The surface this nanobody covers is mostly β-strand, with aromatic and aliphatic side chains in the middle and loops around the edge. It belongs to an oligo-1,6-glucosidase from a bioreactor metagenome, and the sequence may represent just one domain.

Target: MSHYKHLIRLRKAQPVYAEGTFELILKNHPQVFAYLRKSDTKQVLVLTNLSRNPCQVDLPTRVANKKWQLLSTNTADMPAVAKRLQMQPYDAWVFEEIG

Starting nanobody: QVQLVESGGGLVQAGDSLRLSCAASGRISRDYALAWFRQAPGKEREFVAAIPWAVDSAYYADSVRGRFTISKDNAKNTVNLRMNSLKSEDTAIYYCAAVDLLRPFPLLNPRDYDYWGQGTQVTVSS

This is the structural model for those sequences.
Amino acid sequence: MSHYKHLIRLRKAQPVYAEGTFELILKNHPQVFAYLRKSDTKQVLVLTNLSRNPCQVDLPTRVANKKWQLLSTNTADMPAVAKRLQMQPYDAWVFEEIG
Amino acid sequence: QVQLVESGGGLVQAGDSLRLSCAASGRISRDYALAWFRQAPGKEREFVAAIPWAVDSAYYADSVRGRFTISKDNAKNTVNLRMNSLKSEDTAIYYCAAVDLLRPFPLLNPRDYDYWGQGTQVTVSS
């Protein structure tokens, strides 16, 4: 069975994110690749569980305290940002900062 | 525009080690990640390892964690994959790939990658 999941894109990425900066987060997490894409005014949060095992993610408070809207997901579930997240195997989520 | 060329594949026995290299021609932006994927006969292409060009943090699939090491040499425009304790299940064509992290893409989907090499065959006999 393929672990490749179909990506559901809810909104197109804006050009400002393509020109912003990159910041890696959760550097010590063995399963999750996570980063912020930053512009002067907005950010995008990307999270990917690279493992066949479910996992828990604890986001830094500075990230968790912002308001986020789901931009893309590879699952039918509609995940939302929280301080503690549960990710299923191979979940991939993209959130856009709001407000 | 970036072209990627893999080398170092071959036939080895289970338990052996092998080192793959990926040479990039053209400029690699600090905003890229380089990755290895592999495709076994009759299976879909799967993620193996990745390393962002700007930092030293490396990421691995479960099946290779602890056995494979991805590394890069920014000055030589290369990414390497050292494969230890090879198993017959590691037999595959190994591809080098690159993705622009300025766009918000998940790592695991090969369709999101901008550039691909032609691949190098690794065959592990038991």

Numbering runs sequentially along each chain, without an antibody scheme. At the start, the binder's CDR2 and CDR3 loops meet around target Phe33, Tyr35 and Leu50, with framework residues alongside. Each variant is built on the best design so far, the baseline, and compared with it. Nothing here comes from an assay: all structures and effects on binding are model predictions.

## Tryptophan at 102

What does L102W do in CDR3? The variant is inferior by the score. Leu102 packs against target Arg37 and hydrogen-bonds to it through its backbone. Tryptophan reaches further, to target Arg11, Tyr17 and Val44, but the pose shifts and that bond disappears, as does binder Arg103's backbone bond to target Tyr35. Binder Asp31 gains a salt bridge with Arg37, apparently too little compensation.

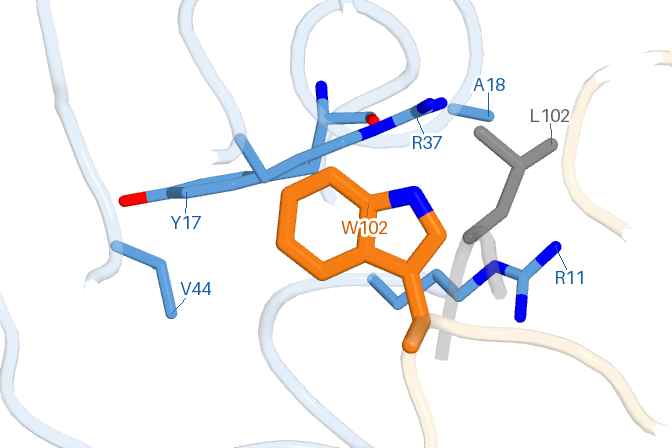
L102W, with the old side chain in gray, the new in orange, and target residues including Arg11, Tyr17 and Arg37 in blue. Throughout, dashed lines are the polar contacts of just the one model drawn; the discussion ignores those that don't recur across predictions.

## Positions 57 and 105

How does S57N + F105V fare? By the model, it is more likely to bind, and it becomes the baseline. In CDR2, serine only grazes the target, whereas the longer Asn57 packs on target Leu24 and hydrogen-bonds to the backbone of Lys27. In CDR3, Val105 keeps phenylalanine's backbone bond to target Tyr35, while framework Arg65 loses its bond to target Pro30. Either edit could be responsible for the gain.

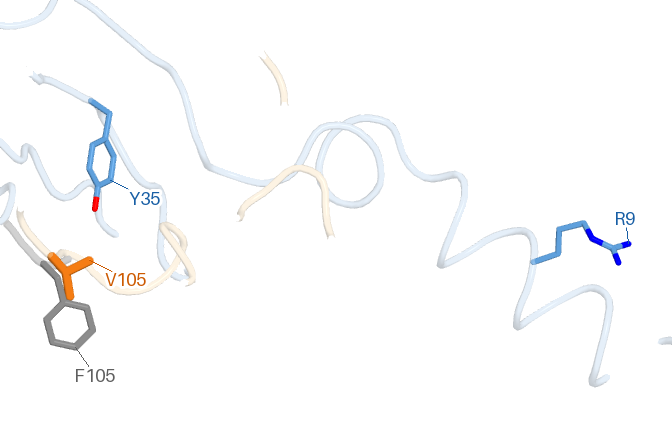
F105V beside target Arg9 and Tyr35.

## Tyrosine at 103

Does R103Y suit CDR3? It is inferior by the score. Tyrosine packs on target Ile8 and hydrogen-bonds to Lys12, but gives up arginine's backbone bond to target Tyr35. That link to the strand may be worth more than the new contacts.

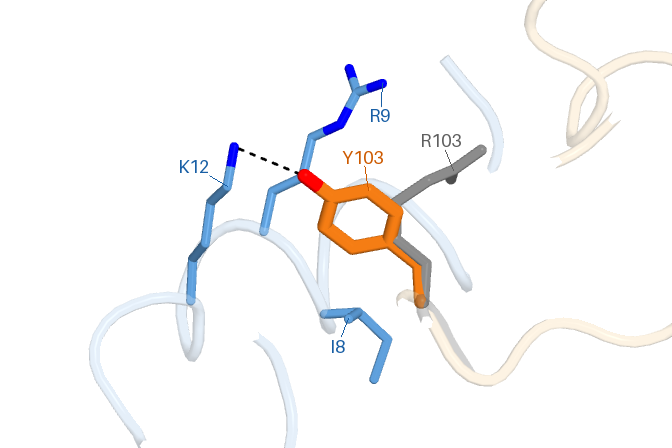
R103Y with target Ile8, Arg9 and Lys12.

## Arginine and phenylalanine in CDR3

What about L101R + L107F? This variant is far less likely to bind, by the model, and cannot be placed with confidence. In the baseline, Leu101 lies against target Phe22, Phe33 and Tyr35, and Leu107 also touches Phe33. A charge among those rings, extra bulk beside them, or both could be the trouble.

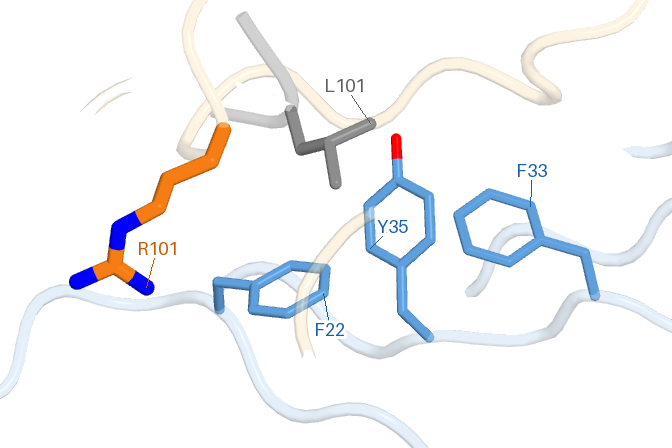
L101R overlaid on the earlier pose, with target Phe22, Phe33 and Tyr35.

## Serine at 106

What happens with P106S? The result is superior by the score and is carried forward. Proline packs on target Thr48 and Ala92, and serine keeps only Thr48, yet binder Leu101 gains a backbone hydrogen bond to target Tyr35. Removing proline's ring may free CDR3 to settle against the strand.

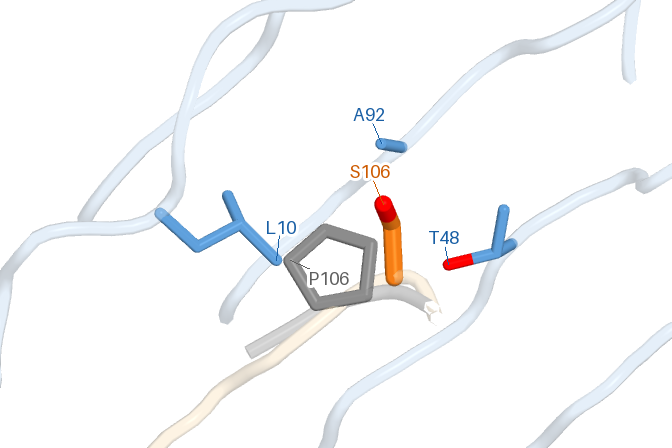
P106S near target Leu10, Thr48 and Ala92.

## Two β-branched side chains

Does L101I + P104T help? By the model, it makes binding less likely. Ile101 packs on target Phe22 and Tyr35 but loses Phe33, and Thr104 trades proline's contact with target Val94 for a backbone bond to Tyr35. The pose shifts: binder residues 103 and 105 lose their own bonds to Tyr35, and Arg103 forms one to target Arg11, bringing two positive charges close.

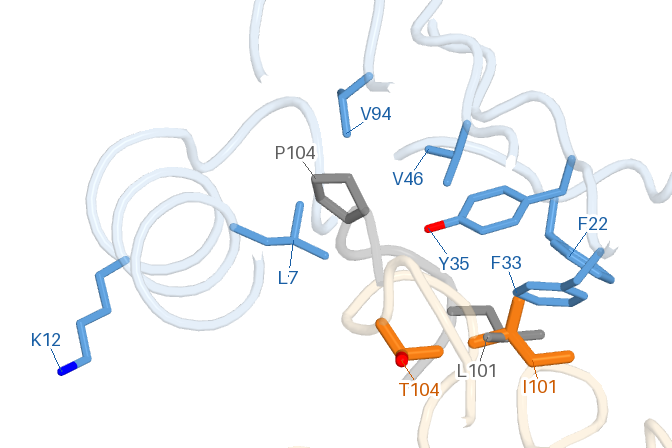
L101I + P104T, with target residues including Phe22, Phe33, Tyr35 and Val94.

## Methionine and glutamate

Where does L101M + V105E land? It is inferior by the score. Methionine reproduces leucine's packing on target Phe22 and Phe33, and both positions keep their backbone bonds to target Tyr35. The pose moves and binder Asn57 stops packing on target Lys27, but the contacts offer little further explanation.

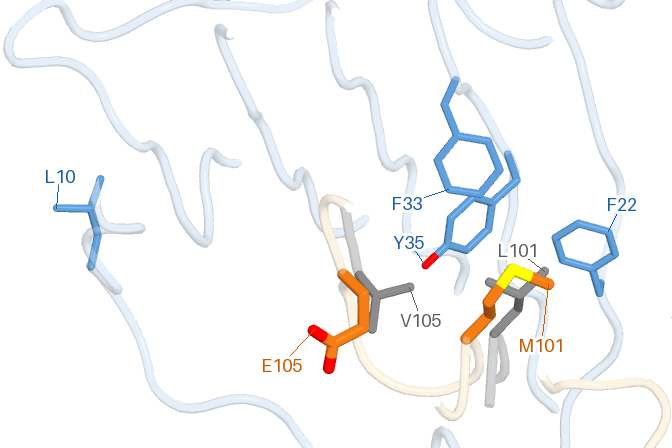
L101M + V105E beside target Leu10, Phe22, Phe33 and Tyr35.

## Valine at 101, lysine at 108

How does L101V + L108K compare? The model finds it much less likely to bind, with no reliable pose. Valine has less reach than the leucine touching target Phe22 and Phe33, while lysine brings a charge to where Leu108 meets target Leu7 and Leu50. Either could undermine the hydrophobic packing.

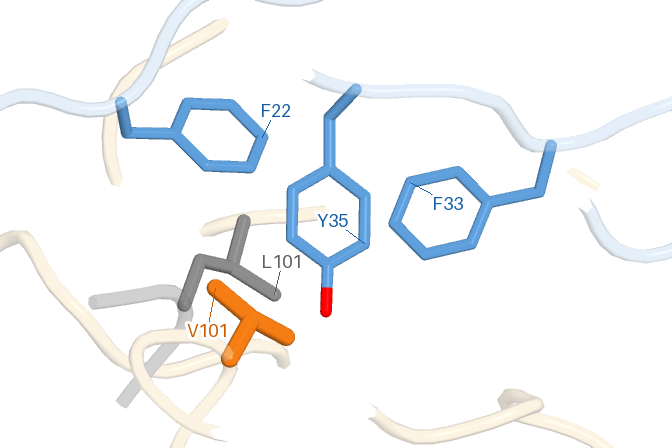
L101V with target Phe22, Phe33 and Tyr35.

## Isoleucine at 108

What does L108I change? The variant is inferior by the score. Position 108 in CDR3 exchanges target Leu7 and Leu50 for Tyr90, and binder Arg103 ends up near the like charge of target Arg11. Because the two side chains are isomers, shape seems to matter here as well as hydrophobicity.

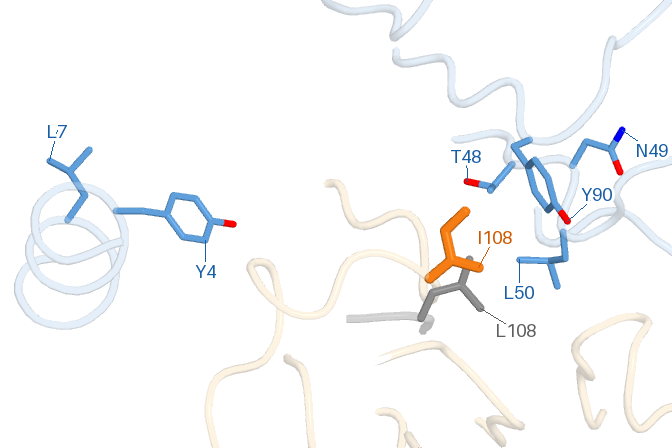
L108I among target residues including Leu7, Leu50 and Tyr90.

## Polar residues at 102 and 104

What comes of L102S + P104E? Binding is less likely, by the model. Glu104 keeps proline's contact with target Val94, adds Val46 and forms a salt bridge with Arg9. Ser102, however, loses leucine's packing on target Gly20, Thr21 and Arg37, along with its backbone bond to Arg37. Those losses may outweigh the new charge pair.

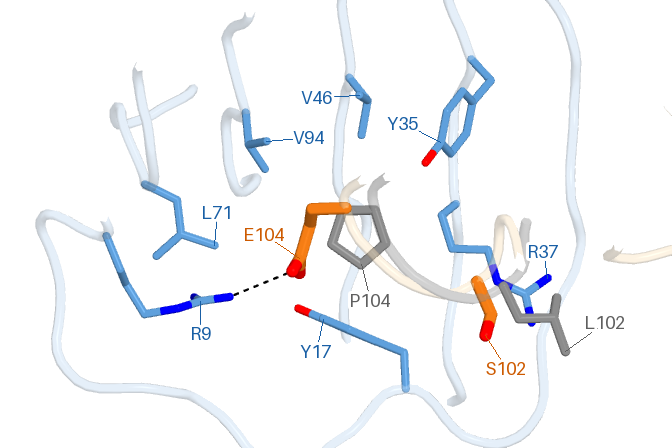
L102S + P104E, with target residues including Arg9, Arg37, Val46 and Val94.

## Lysine at 31, leucine at 104

How does D31K + P104L perform? It is superior by the score and becomes the baseline. In CDR1, residue 31 makes only glancing contact before and after. Leu104 leaves target Val94 to pack on Tyr35 and forms a backbone hydrogen bond to Arg37, plausibly helped by having the amide hydrogen that proline lacks.

The pose shifts too. Binder Leu101 gains a backbone bond to Arg37, and CDR2's Ala54 and Val55 reach target Phe22 and Leu24, respectively. In exchange, binder Asn57 lets go of target Lys27, and Leu102 stops packing on Arg37. Neither edit is tested alone, so the credit cannot be divided.

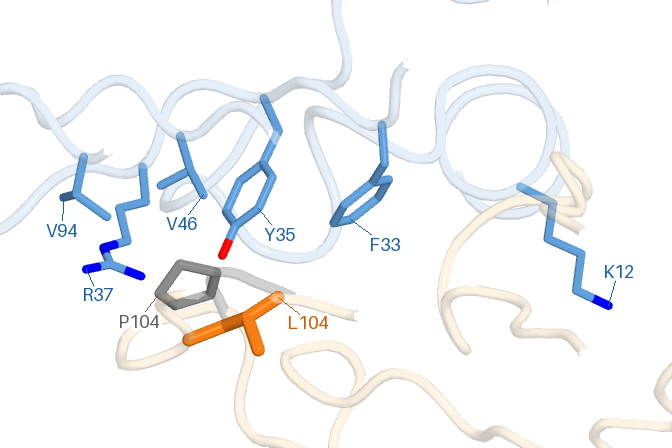
P104L among target residues including Tyr35, Arg37 and Val94.

## Isoleucine at 101

What does L101I do by itself? It is far inferior by the score. Isoleucine still touches target Phe22 and Phe33 but loses leucine's packing on Tyr35 and backbone bond to Arg37. As the pose shifts, binder Ala54, Val55 and Leu104 lose packing, although Asn57 and Leu102 recover earlier contacts. Branching next to the backbone seems to fit this aromatic patch poorly.

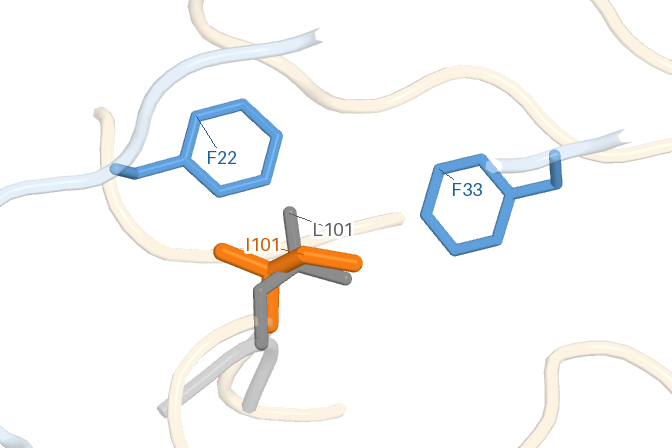
L101I with target Phe22 and Phe33.

## Two leucines in CDR2

Does V55L + Y59L suit this surface? By the model, it is far less likely to bind, and no dependable pose emerges. In the baseline, Val55 touches target Leu24, and Tyr59 packs on target Phe33 and Leu50. Crowding at 55 or the missing ring at 59 could be responsible.

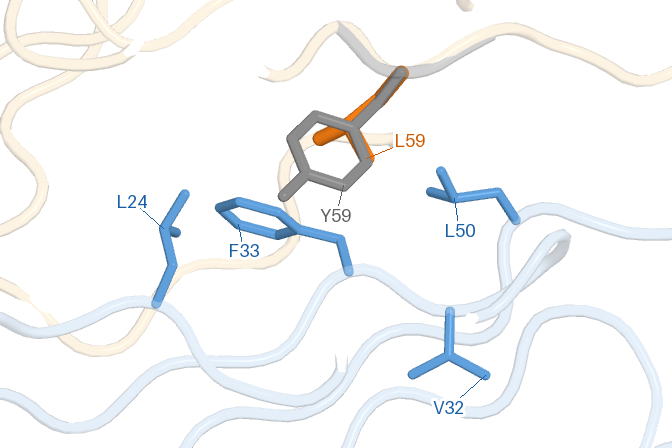
Y59L overlaid on the earlier pose, with target Leu24, Phe33 and Leu50.

## Serine at 59, methionine at 108

What follows from Y59S + L108M? A far inferior variant by the score, with an uncertain placement. Both original side chains pack on target Leu50, and Leu108 also covers target Thr48 and Tyr90. Serine is probably too small to replace a ring, though flexible methionine may contribute too.

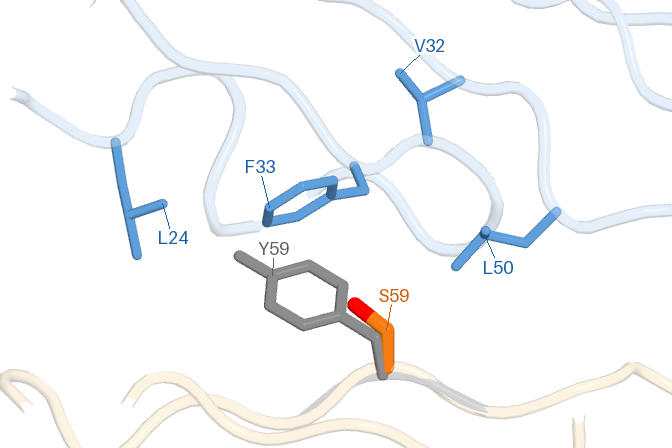
Y59S overlaid on the earlier pose, with target Leu24, Phe33 and Leu50.

## Glutamate at 102

How does L102E fare beside target Arg37? It is much less likely to bind, by the model. Glutamate keeps leucine's backbone bond to Arg37 and adds packing on that residue and on target Thr21, though no salt bridge appears. These contacts do not explain the drop.

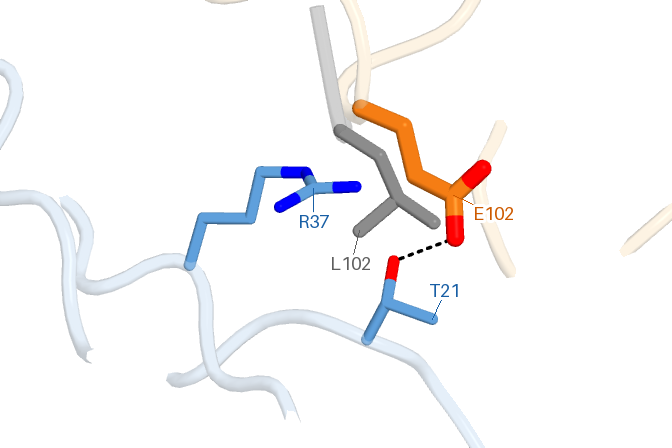
L102E with target Thr21 and Arg37.

## Isoleucine and tyrosine together

What does L101I + R103Y give? By the score, it is far inferior. Arg103 hardly meets the target, whereas tyrosine packs on target Lys5, Ile8 and Arg9. In the shifted pose, however, Ile101 stops packing on target Phe33 and Tyr35, and binder residues 101 and 102 both lose their bonds to target Arg37. L101I alone also causes a large drop, which tyrosine fails to rescue.

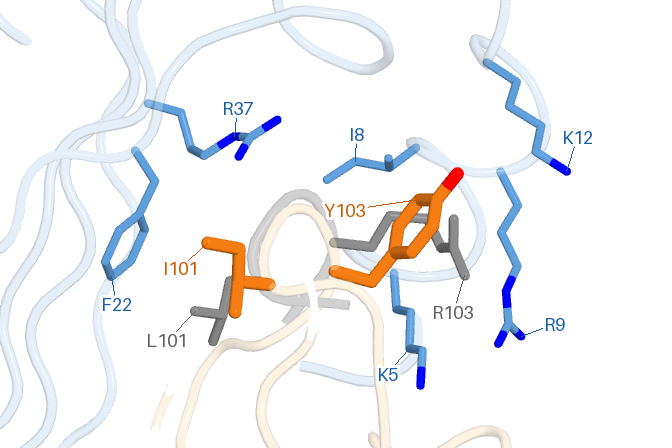
L101I + R103Y, with target residues including Ile8, Arg9, Phe22 and Arg37.

## Phenylalanine at 59, aspartate at 107

And Y59F + L107D? The model makes this pair far less likely to bind and finds no convincing pose. Both original residues pack on target Phe33 and Leu50. Phenylalanine removes only a hydroxyl, so the charged aspartate on that hydrophobic patch is the likelier cause, though the edits are not separated.

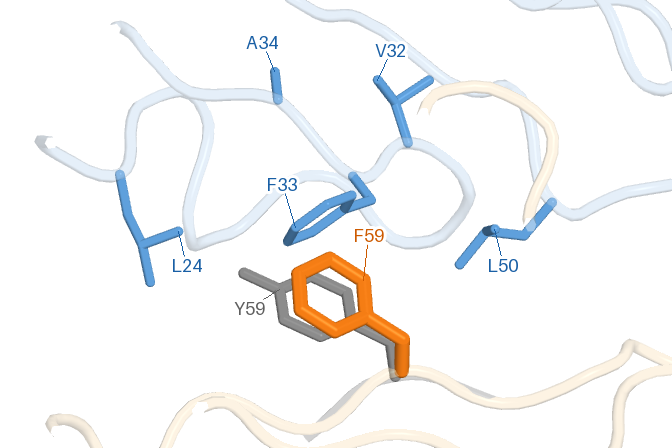
Y59F overlaid on the earlier pose, with target Leu24, Phe33 and Leu50.

## What this target wants

The best design carries D31K + S57N + P104L + F105V + P106S. It is far superior to the start by the score, and its interface is predicted with confidence.

Final nanobody: QVQLVESGGGLVQAGDSLRLSCAASGRISRKYALAWFRQAPGKEREFVAAIPWAVDNAYYADSVRGRFTISKDNAKNTVNLRMNSLKSEDTAIYYCAAVDLLRLVSLLNPRDYDYWGQGTQVTVSS

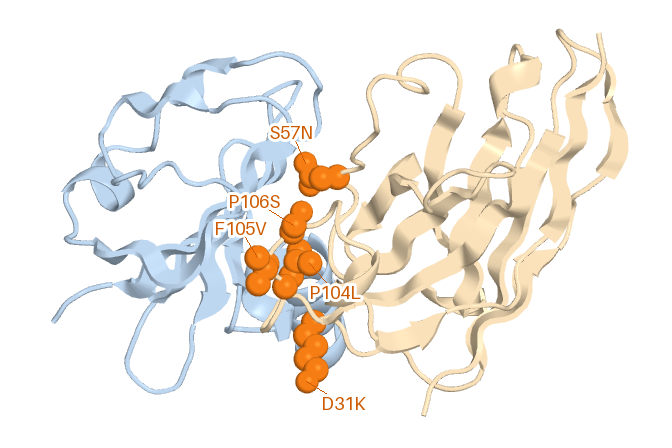
The final complex, with the target in pale blue, the binder in pale orange and side chains that differ from the start as orange spheres.

The predictions favor hydrophobic side chains of the right shape over the target's Phe22, Phe33, Tyr35 and Leu50. The binder's Leu101 has the strongest support, followed by Leu108, since even isoleucine falls short at both. Tyr59 and Leu107 complete this core, though they are only ever changed in paired edits. Around it, binder Ala54, Val55 and Asn57 cover target Phe22 and Leu24, Val105 meets target Val94, and framework Asp62 and Arg65 hydrogen-bond to target loops.

They also favor a CDR3 whose backbone can hydrogen-bond to target Tyr35 and Arg37, here through Leu101, Leu102 and Leu104, with serine preferred to proline at 106. The changes to avoid are β-branching at 101, tryptophan or glutamate at 102, tyrosine at 103 and, more tentatively, charges at 101, 107 or 108 and loss of the ring at 59.